Biochemist: The target is a DUF2846 domain-containing protein from Pseudoalteromonas, with this sequence: MTKHLITLLLLCNLFACAMSPFNNDIKQGHFRIENTSYDNNQGRKEYVYLMCHKHKPATWVTARQYPAGKHNIWVKATYQEANNHNSYQVAFANFNLTLPAGGNYQLAHTIHDESISIWLQDINTLSAKSEVITAKLTRNNIANSTKLINQCKQGTV

The starting design is a 66-residue minibinder: QNSGYSREEIILIVESAKRRIVQTKQELQALYDEGDDSDESQDAKKPLRTQLKSSKRLLREYQAQL

The two are predicted to dock like this:
Amino acid sequence: MTKHLITLLLLCNLFACAMSPFNNDIKQGHFRIENTSYDNNQGRKEYVYLMCHKHKPATWVTARQYPAGKHNIWVKATYQEANNHNSYQVAFANFNLTLPAGGNYQLAHTIHDESISIWLQDINTLSAKSEVITAKLTRNNIANSTKLINQCKQGTV
Amino acid sequence: QNSGYSREEIILIVESAKRRIVQTKQELQALYDEGDDSDESQDAKKPLRTQLKSSKRLLREYQAQL
């Protein structure tokens, strides 16, 4: 009797999950942040990603999840034009955010002249969930590498 | 009209949607260029097709409010 009704309800729930294109499995008590990239066919490459993971400098990956709550998060941006290694530039942004469990976010950005604006947005609605931080794109240097290591040790991710 | 977003918030949504449309099309094209028809390849394409539709809908919806 009730098994067939439960089965039909489960199918309806699966359909409701399919209505969200970004409904990835998020660990209980966690939120998800997706990194972003832009790579046009004319060789312009822009990456914006969580700078730290497990209190160490991180490389780019698609997304990471962390426990809900208050976070101090460093974000790194890189910009490069193809075939011009002298065009490599970086910027950094620091966010202090309180993020709920189940939240699914994406880093967003725009570039204007020699500056980049960075914020966190809801991945489904695209509504901003942080302030917009604007930073100047500058050449990377050795002092940035040491600062990055120290900042990751003091952040929450 | 709708959510109570400010004009500035709507501008950010529109700019994000435009960039995501471009990036999603490039990712889909890369998968199509591989020519792999496996179930794993189709599973990678489905979320991107859905993302593209959603991004285009958001762009159309919010751009009309500017």
């Amino acid at each position: 009797m009730t098994k067939h009704l439960i089965t039909l309800l489960l199918l309806c729930n699966l359909f409701a999950c399919a209505m969200s294109p970004f409904n990835n499995d998020i660990k209980q008590g966690h939120f998800r942040i997706e990194n972003t990239s832009y790579d046009n066919n004319q060789g312009r490459k822009e990456y914006v990603y969580l700078m730290c993971h497990k209190h160490k400098p991180a490389t780019w990956v698609t997304a990471r999840q962390y426990p809900a709550g208050k976070h101090n998060i460093w974000v790194k941006a890189t910009y490069q034009e193809a075939n011009n290694h002298n065009s490599y530039q970086v910027a950094f942004a620091n966010f202090n955010l309180t993020l709920p469990a189940g939240g699914n976010y994406q880093l967003a950005h725009t570039i204007h002249d020699e500056s980049i604006s960075i914020w966190l947005q809801d991945i489904n609605t695209l509504s901003a969930k942080s302030e917009v931080i604007t930073a100047k794109l500058t050449r990377n240097n050795i002092a940035n590498s040491t600062k990055l290591i120290n900042q990751c040790k003091q952040g929450t991710v | 009209q709708n959510s109570g977003y400010s004009r500035e918030e709507i501008i950010l949504i529109v700019e994000s949607a435009k960039r995501r449309i471009v990036q999603t099309k490039q990712e889909l094209q890369a998968l199509y260029d591989e020519g792999d028809d496996s179930d794993e390849s189709q599973d990678a394409k489905k979320p991107l097709r859905t993302q593209l539709k959603s991004s285009k809908r958001l762009l159309r919806e919010y751009q009309a409010q500017l």

Where do they meet?

Structural biologist: The binder's first helix lies across target strand residues, including Y38, E46, H109 and W119, and a loop carrying L126 and S127. Its second helix meets target P21, F22 and L126. All structures and binding outcomes here are computed predictions, and none has been measured. Each design is compared with the parent sequence, meaning the best so far.

Biochemist: What does D33→N/S38→D in the binder do to binding?

Structural biologist: It weakens predicted binding, so the parent sequence stays. Neither D33 in the first helix nor S38 in a binder loop has a steady target contact, and the design cannot be placed reliably. The contacts don't explain this loss.

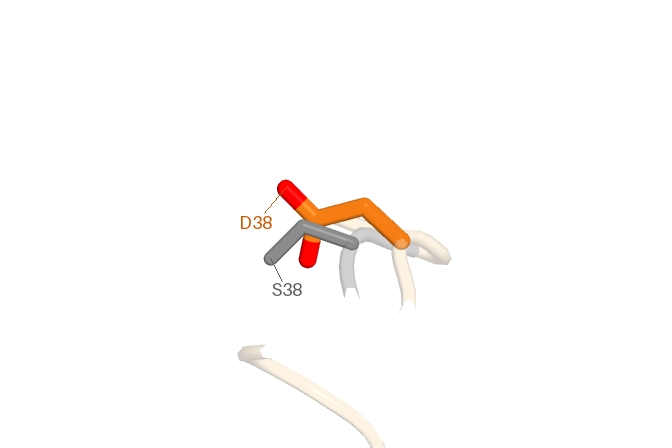
S38→D on the parent pose, with the old side chain gray and the new one orange; target residues, blue in other close-ups, are too distant to appear. Only one of the repeated predictions is pictured each time, with dashes for its possible hydrogen bonds; the description keeps to bonds found in a majority of the models.

Biochemist: How does I13→T/E15→N fare against the parent sequence?

Structural biologist: It fares far worse in the prediction and is dropped. In the first helix, I13 rests against target L126 and S127, and E15 against target T110. With the replacements, no dependable binding mode emerges. Threonine offers less hydrophobic surface and asparagine has less reach; both also suit helices poorly, so either could be responsible.

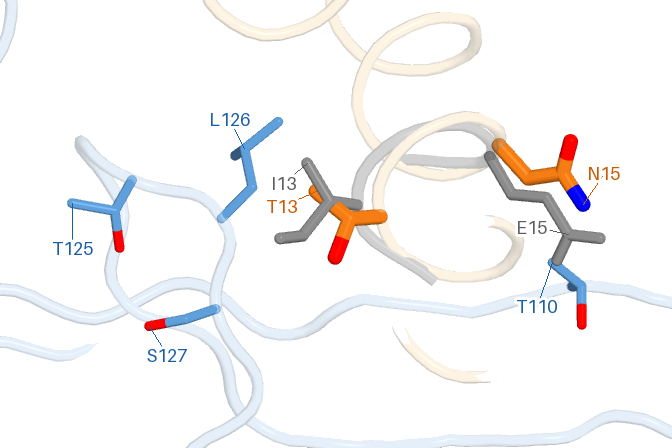
I13→T/E15→N on the parent pose, with target T110, L126 and S127.

Biochemist: Is R19→A likely to gain or lose affinity?

Structural biologist: Likely to lose a great deal, so arginine stays. From the first helix, R19 lies against target Y38 and H109, hydrogen-bonds to that histidine and forms a salt bridge with target E46. Alanine has neither the length nor the charge, which probably explains why the modelled complex becomes uncertain.

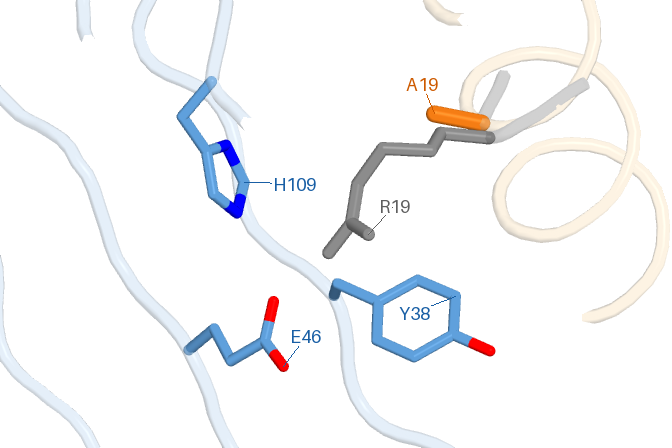
R19→A on the parent pose, with target Y38, E46 and H109.

Biochemist: What would you expect A17→W to do to binding strength?

Structural biologist: Probably weaken it severely, and it isn't kept. A17, in the first helix, only grazes target L126. The tryptophan design has no reliable placement, but I infer that the bulky ring crowds either that target loop or the binder's own helices.

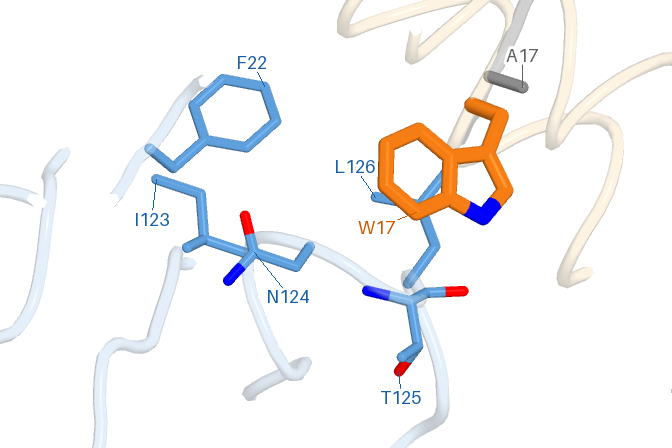
A17→W on the parent pose, with target F22 and I123 through L126.

Biochemist: How would you describe the impact of L58→I/Q65→E?

Structural biologist: Positive, most likely, and this becomes the parent sequence. Both positions are in the second helix. L58 touches target L126, whereas I58 touches T125 as well. Position 65 makes no lasting contact before or after. Isoleucine's branching may fit this loop better, although the two replacements aren't tested separately.

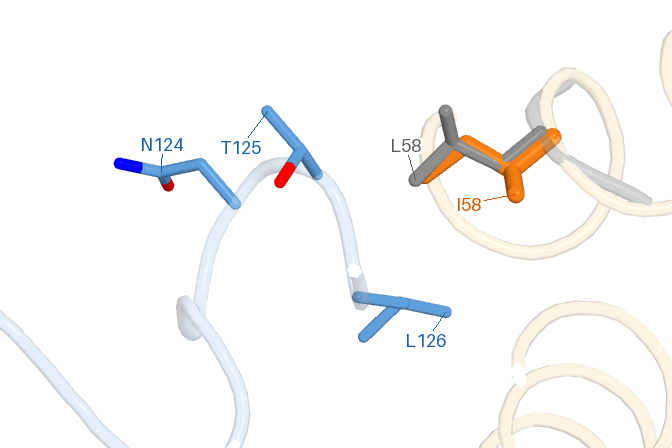
L58→I, with target N124, T125 and L126.

Biochemist: What does L12→A/Q23→R do to binding?

Structural biologist: It sharply weakens predicted binding, so neither is carried forward. In the first helix, L12 leans on target W119, and Q23 hydrogen-bonds to the backbone of target D39. The new design finds no convincing orientation. Alanine may leave the tryptophan uncovered, arginine may be too long for glutamine's place, or both.

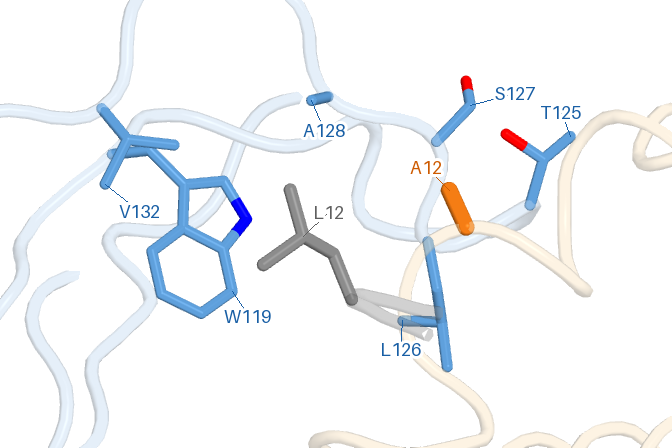
L12→A on the parent pose, with target residues including W119 and V132.

Biochemist: How does R19→F compare with the parent sequence?

Structural biologist: It is predicted to fare far worse and is set aside, with no trustworthy bound structure. Phenylalanine could in principle pack against target Y38 and H109, but it cannot reproduce arginine's salt bridge to E46 or its hydrogen bonds to the side chain and backbone of H109. Bulk alone seems insufficient.

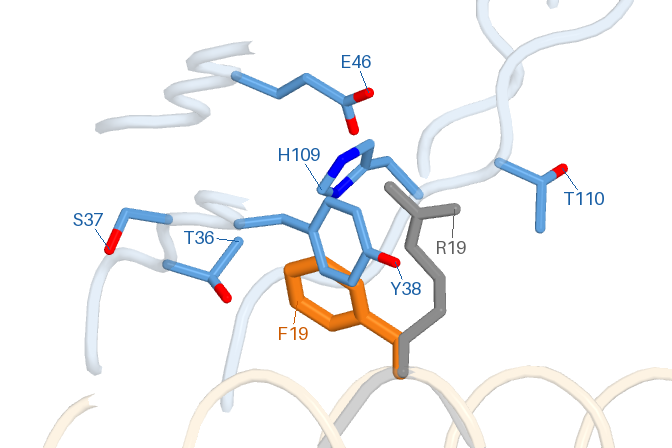
R19→F on the parent pose, with target residues including Y38, E46 and H109.

Biochemist: Is Q26→K/P47→Y likely to gain or lose affinity?

Structural biologist: Likely to gain a great deal, making it the new parent sequence. In the first helix, Q26 hydrogen-bonds to target N41 and the D39 backbone. K26 keeps both bonds, adds the target's N40 backbone and packs against D39, whose acidity should suit lysine. In the second helix, P47 has no steady contact, while Y47 hydrogen-bonds to target E34. Removing proline may also stabilize that helix. Binder Q23 gains a hydrogen bond to target S37 too. This design alone cannot divide the credit.

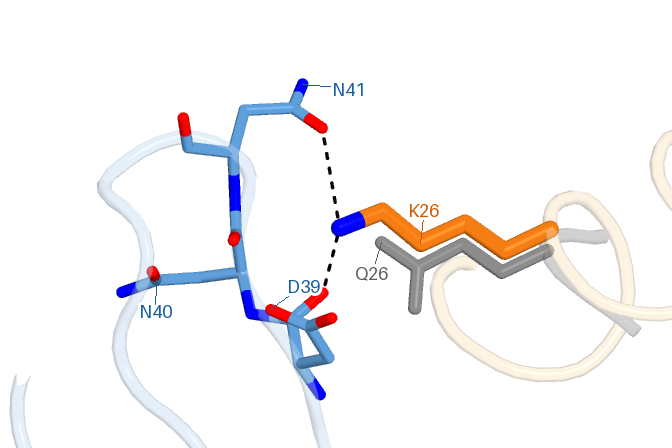
Q26→K, with the old binder laid onto the new pose beside target D39, N40 and N41.

Biochemist: What would you expect from Q51→K?

Structural biologist: Probably stronger binding, and it joins the parent sequence. Q51, in the second helix, only brushes target E34, Q106 and I123. Lysine forms a salt bridge with E34 and lies against target F22, so its charged tip and hydrocarbon stem both appear useful. Nearby, binder T50 and S54 settle against target P21 and F22, respectively.

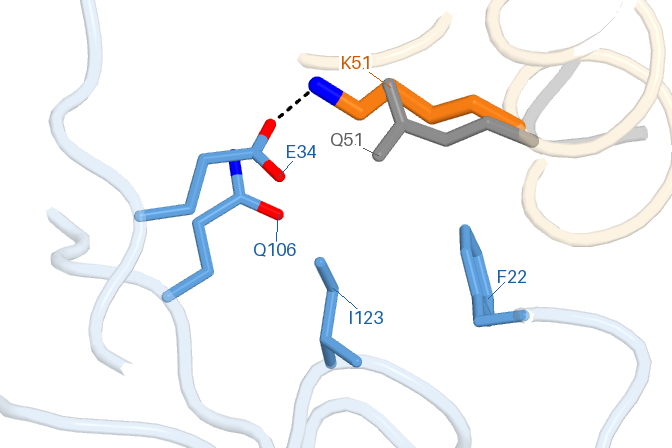
Q51→K, with target F22, E34, Q106 and I123.

Biochemist: How would you describe the impact of L12→R/R19→N?

Structural biologist: Strongly negative, most likely, so the parent sequence stands. The design has no well-defined position on the target. It puts a charge where leucine covers target W119, while asparagine is neutral and probably too short for R19's contacts with target Y38, E46 and H109. Either replacement could hurt.

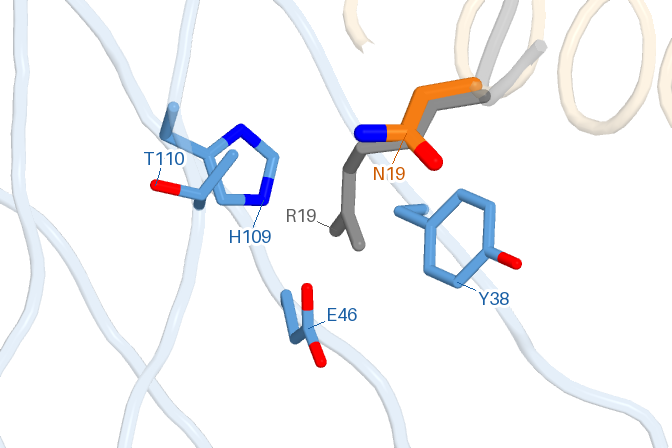
R19→N on the parent pose, with target Y38, E46, H109 and T110.

Biochemist: What does R19→N/K51→Y do to binding?

Structural biologist: It greatly weakens predicted binding and is discarded. The salt bridges from R19 to target E46 and from K51 to target E34 both lose their positive partner. Tyrosine might still touch target F22, but the modelled complex is too uncertain to tell, and its effect can't be separated from losing R19.

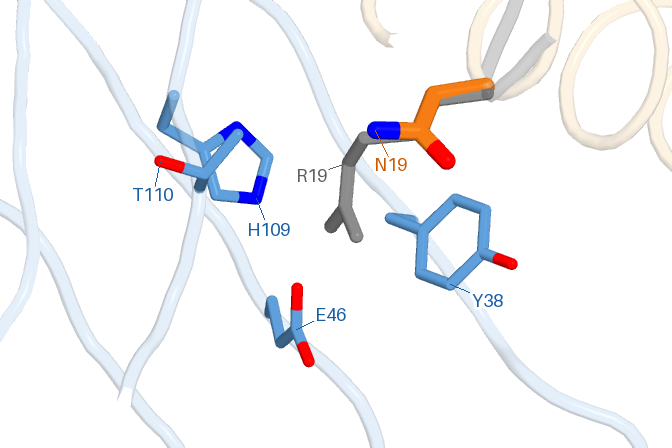
R19→N overlaid on the parent pose, near target Y38, E46, H109 and T110.

Biochemist: How does L12→I fare?

Structural biologist: About equally in the prediction, so the parent sequence keeps leucine. Isoleucine also sits against target W119, suggesting that a similar hydrophobic side chain will serve. Binder R19 loses its packing and backbone hydrogen bond with target H109, at no evident overall cost.

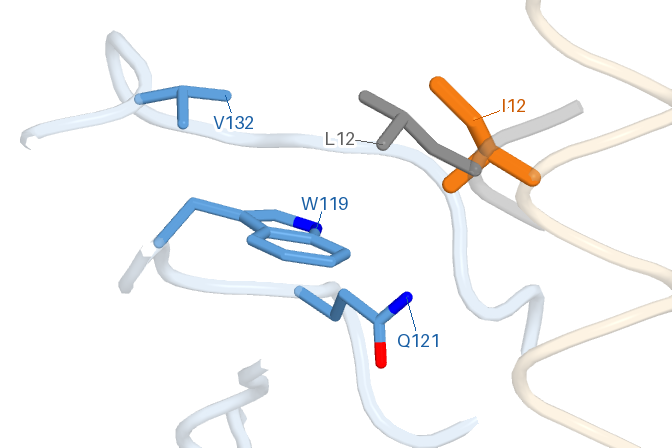
L12→I, with target W119, Q121 and V132.

Biochemist: Is T50→D/K51→E likely to gain or lose affinity?

Structural biologist: Likely to lose heavily, and neither is kept. T50 rests on target P21, while K51 engages target F22 and E34. The replacements yield no reliable complex. Glutamate would turn attraction to E34 into repulsion, and aspartate would put a charge against a nonpolar proline; both are plausible causes.

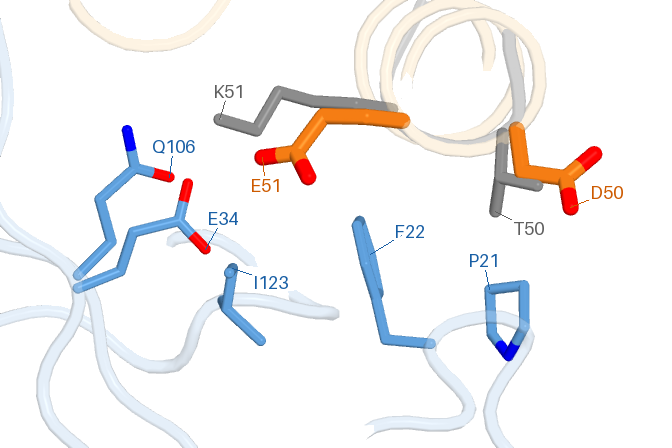
T50→D/K51→E on the parent pose, with target residues including P21, F22 and E34.

Biochemist: What would you expect L12→A/Y47→W to do?

Structural biologist: Probably weaken binding greatly, so the parent sequence is unchanged. Unlike leucine, A12 hardly reaches target W119. In this parent, Y47 packs against target F22, N24 and E34 and hydrogen-bonds to the latter two. W47 packs against target F22, N24 and I123, keeping the E34 bond but losing the one to N24.

Elsewhere, binder D43 and A44 pick up target P21 and F22 as binder T50 and K51 lose them, and binder R20 leaves target L126. Both designs containing L12→A do badly, which casts suspicion on alanine without clearing tryptophan.

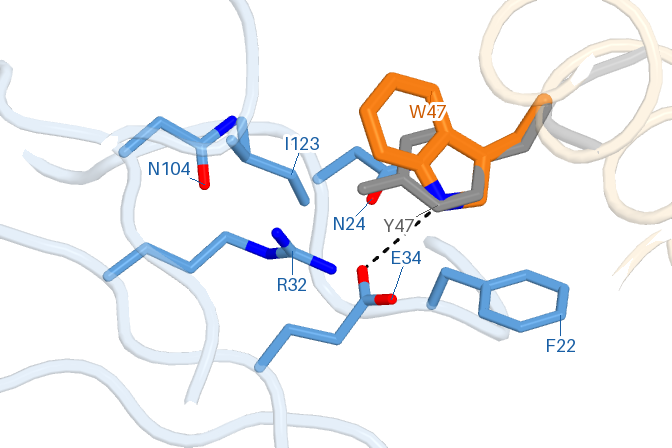
Y47→W, with the old binder laid onto the new pose near target F22, N24, E34 and I123.

Biochemist: How would you describe the impact of K26→Q?

Structural biologist: Negative, most likely, so lysine stays. The restored glutamine only skims target N40, giving up lysine's packing against D39 and its hydrogen bonds along D39, N40 and N41. This single replacement supports a contribution from K26 itself to the earlier paired gain.

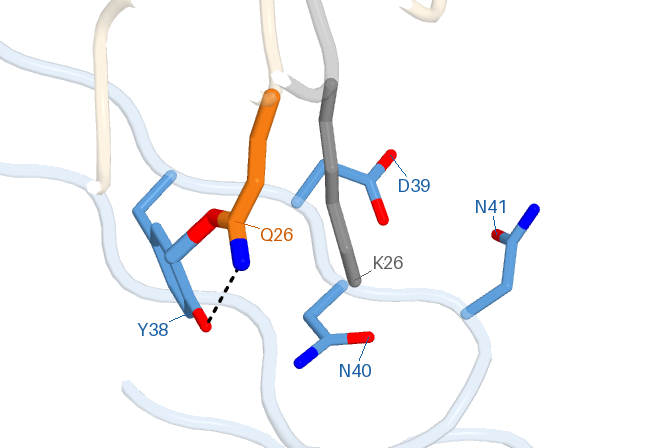
K26→Q, with target Y38, D39, N40 and N41.

Biochemist: What does Y5→L/I58→K do to binding?

Structural biologist: It weakens predicted binding and isn't adopted. Y5, in a binder loop, touches target S127, whereas leucine has no steady partner. K58 still lies against target T125 and L126, but the binder shifts. Its L12 and S16 gain packing with target T110 and W119, respectively, while its I13 leaves target S127. The hydrogen bonds from S16 to target Q121 and from R19 to the target's H109 backbone disappear, and R19 approaches target R44, a like charge. That rearrangement may explain the loss, though either replacement could drive it.

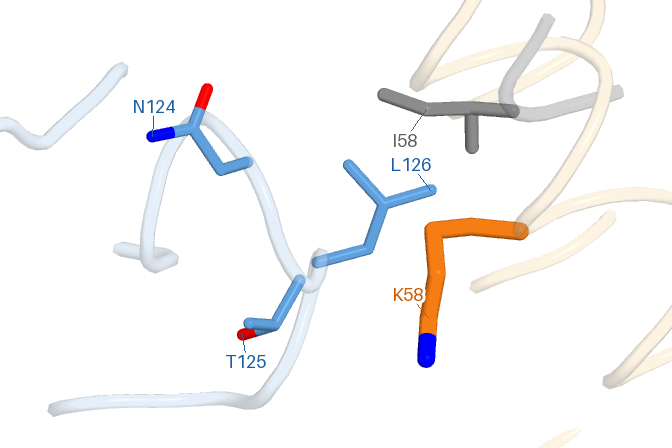
I58→K, with target N124, T125 and L126.

Biochemist: Which design is best overall?

Structural biologist: The one carrying Q26→K/P47→Y/Q51→K/L58→I/Q65→E. It is predicted to bind far better than the start, with a confidently modelled interface.

Its sequence is: QNSGYSREEIILIVESAKRRIVQTKKELQALYDEGDDSDESQDAKKYLRTKLKSSKRILREYQAEL

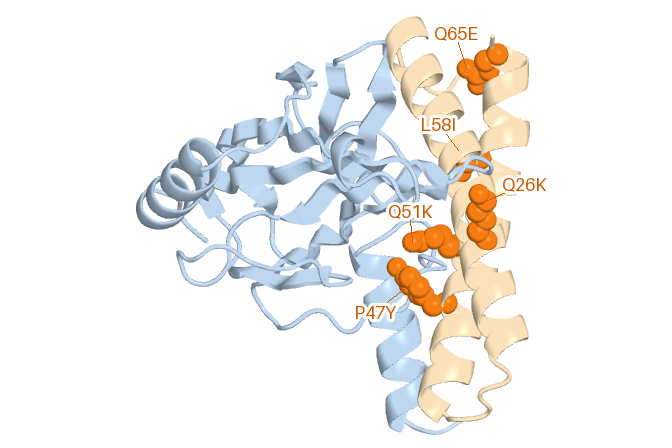
The whole final complex, with the target pale blue, the binder pale orange and side chains that differ from the start as orange spheres.

Biochemist: What does this target want from a binder?

Structural biologist: The predictions favor long, positive side chains at three binder positions: R19 by target Y38, E46 and H109, K26 along target D39 to N41, and K51 by target F22 and E34. Single replacements support each. They also favor leucine or isoleucine at binder position 12, against target W119.

With evidence only from paired replacements, they favor hydrophobic I13 and I58 against the target's L126 loop, Y47 for packing and hydrogen bonds around target F22, N24 and E34, and polar Q23 beside target S37 and D39.

They argue against replacing binder R19 or putting tryptophan at position 17. More tentatively, avoid alanine or arginine at 12, and acids at 50 and 51, near the target's own E34.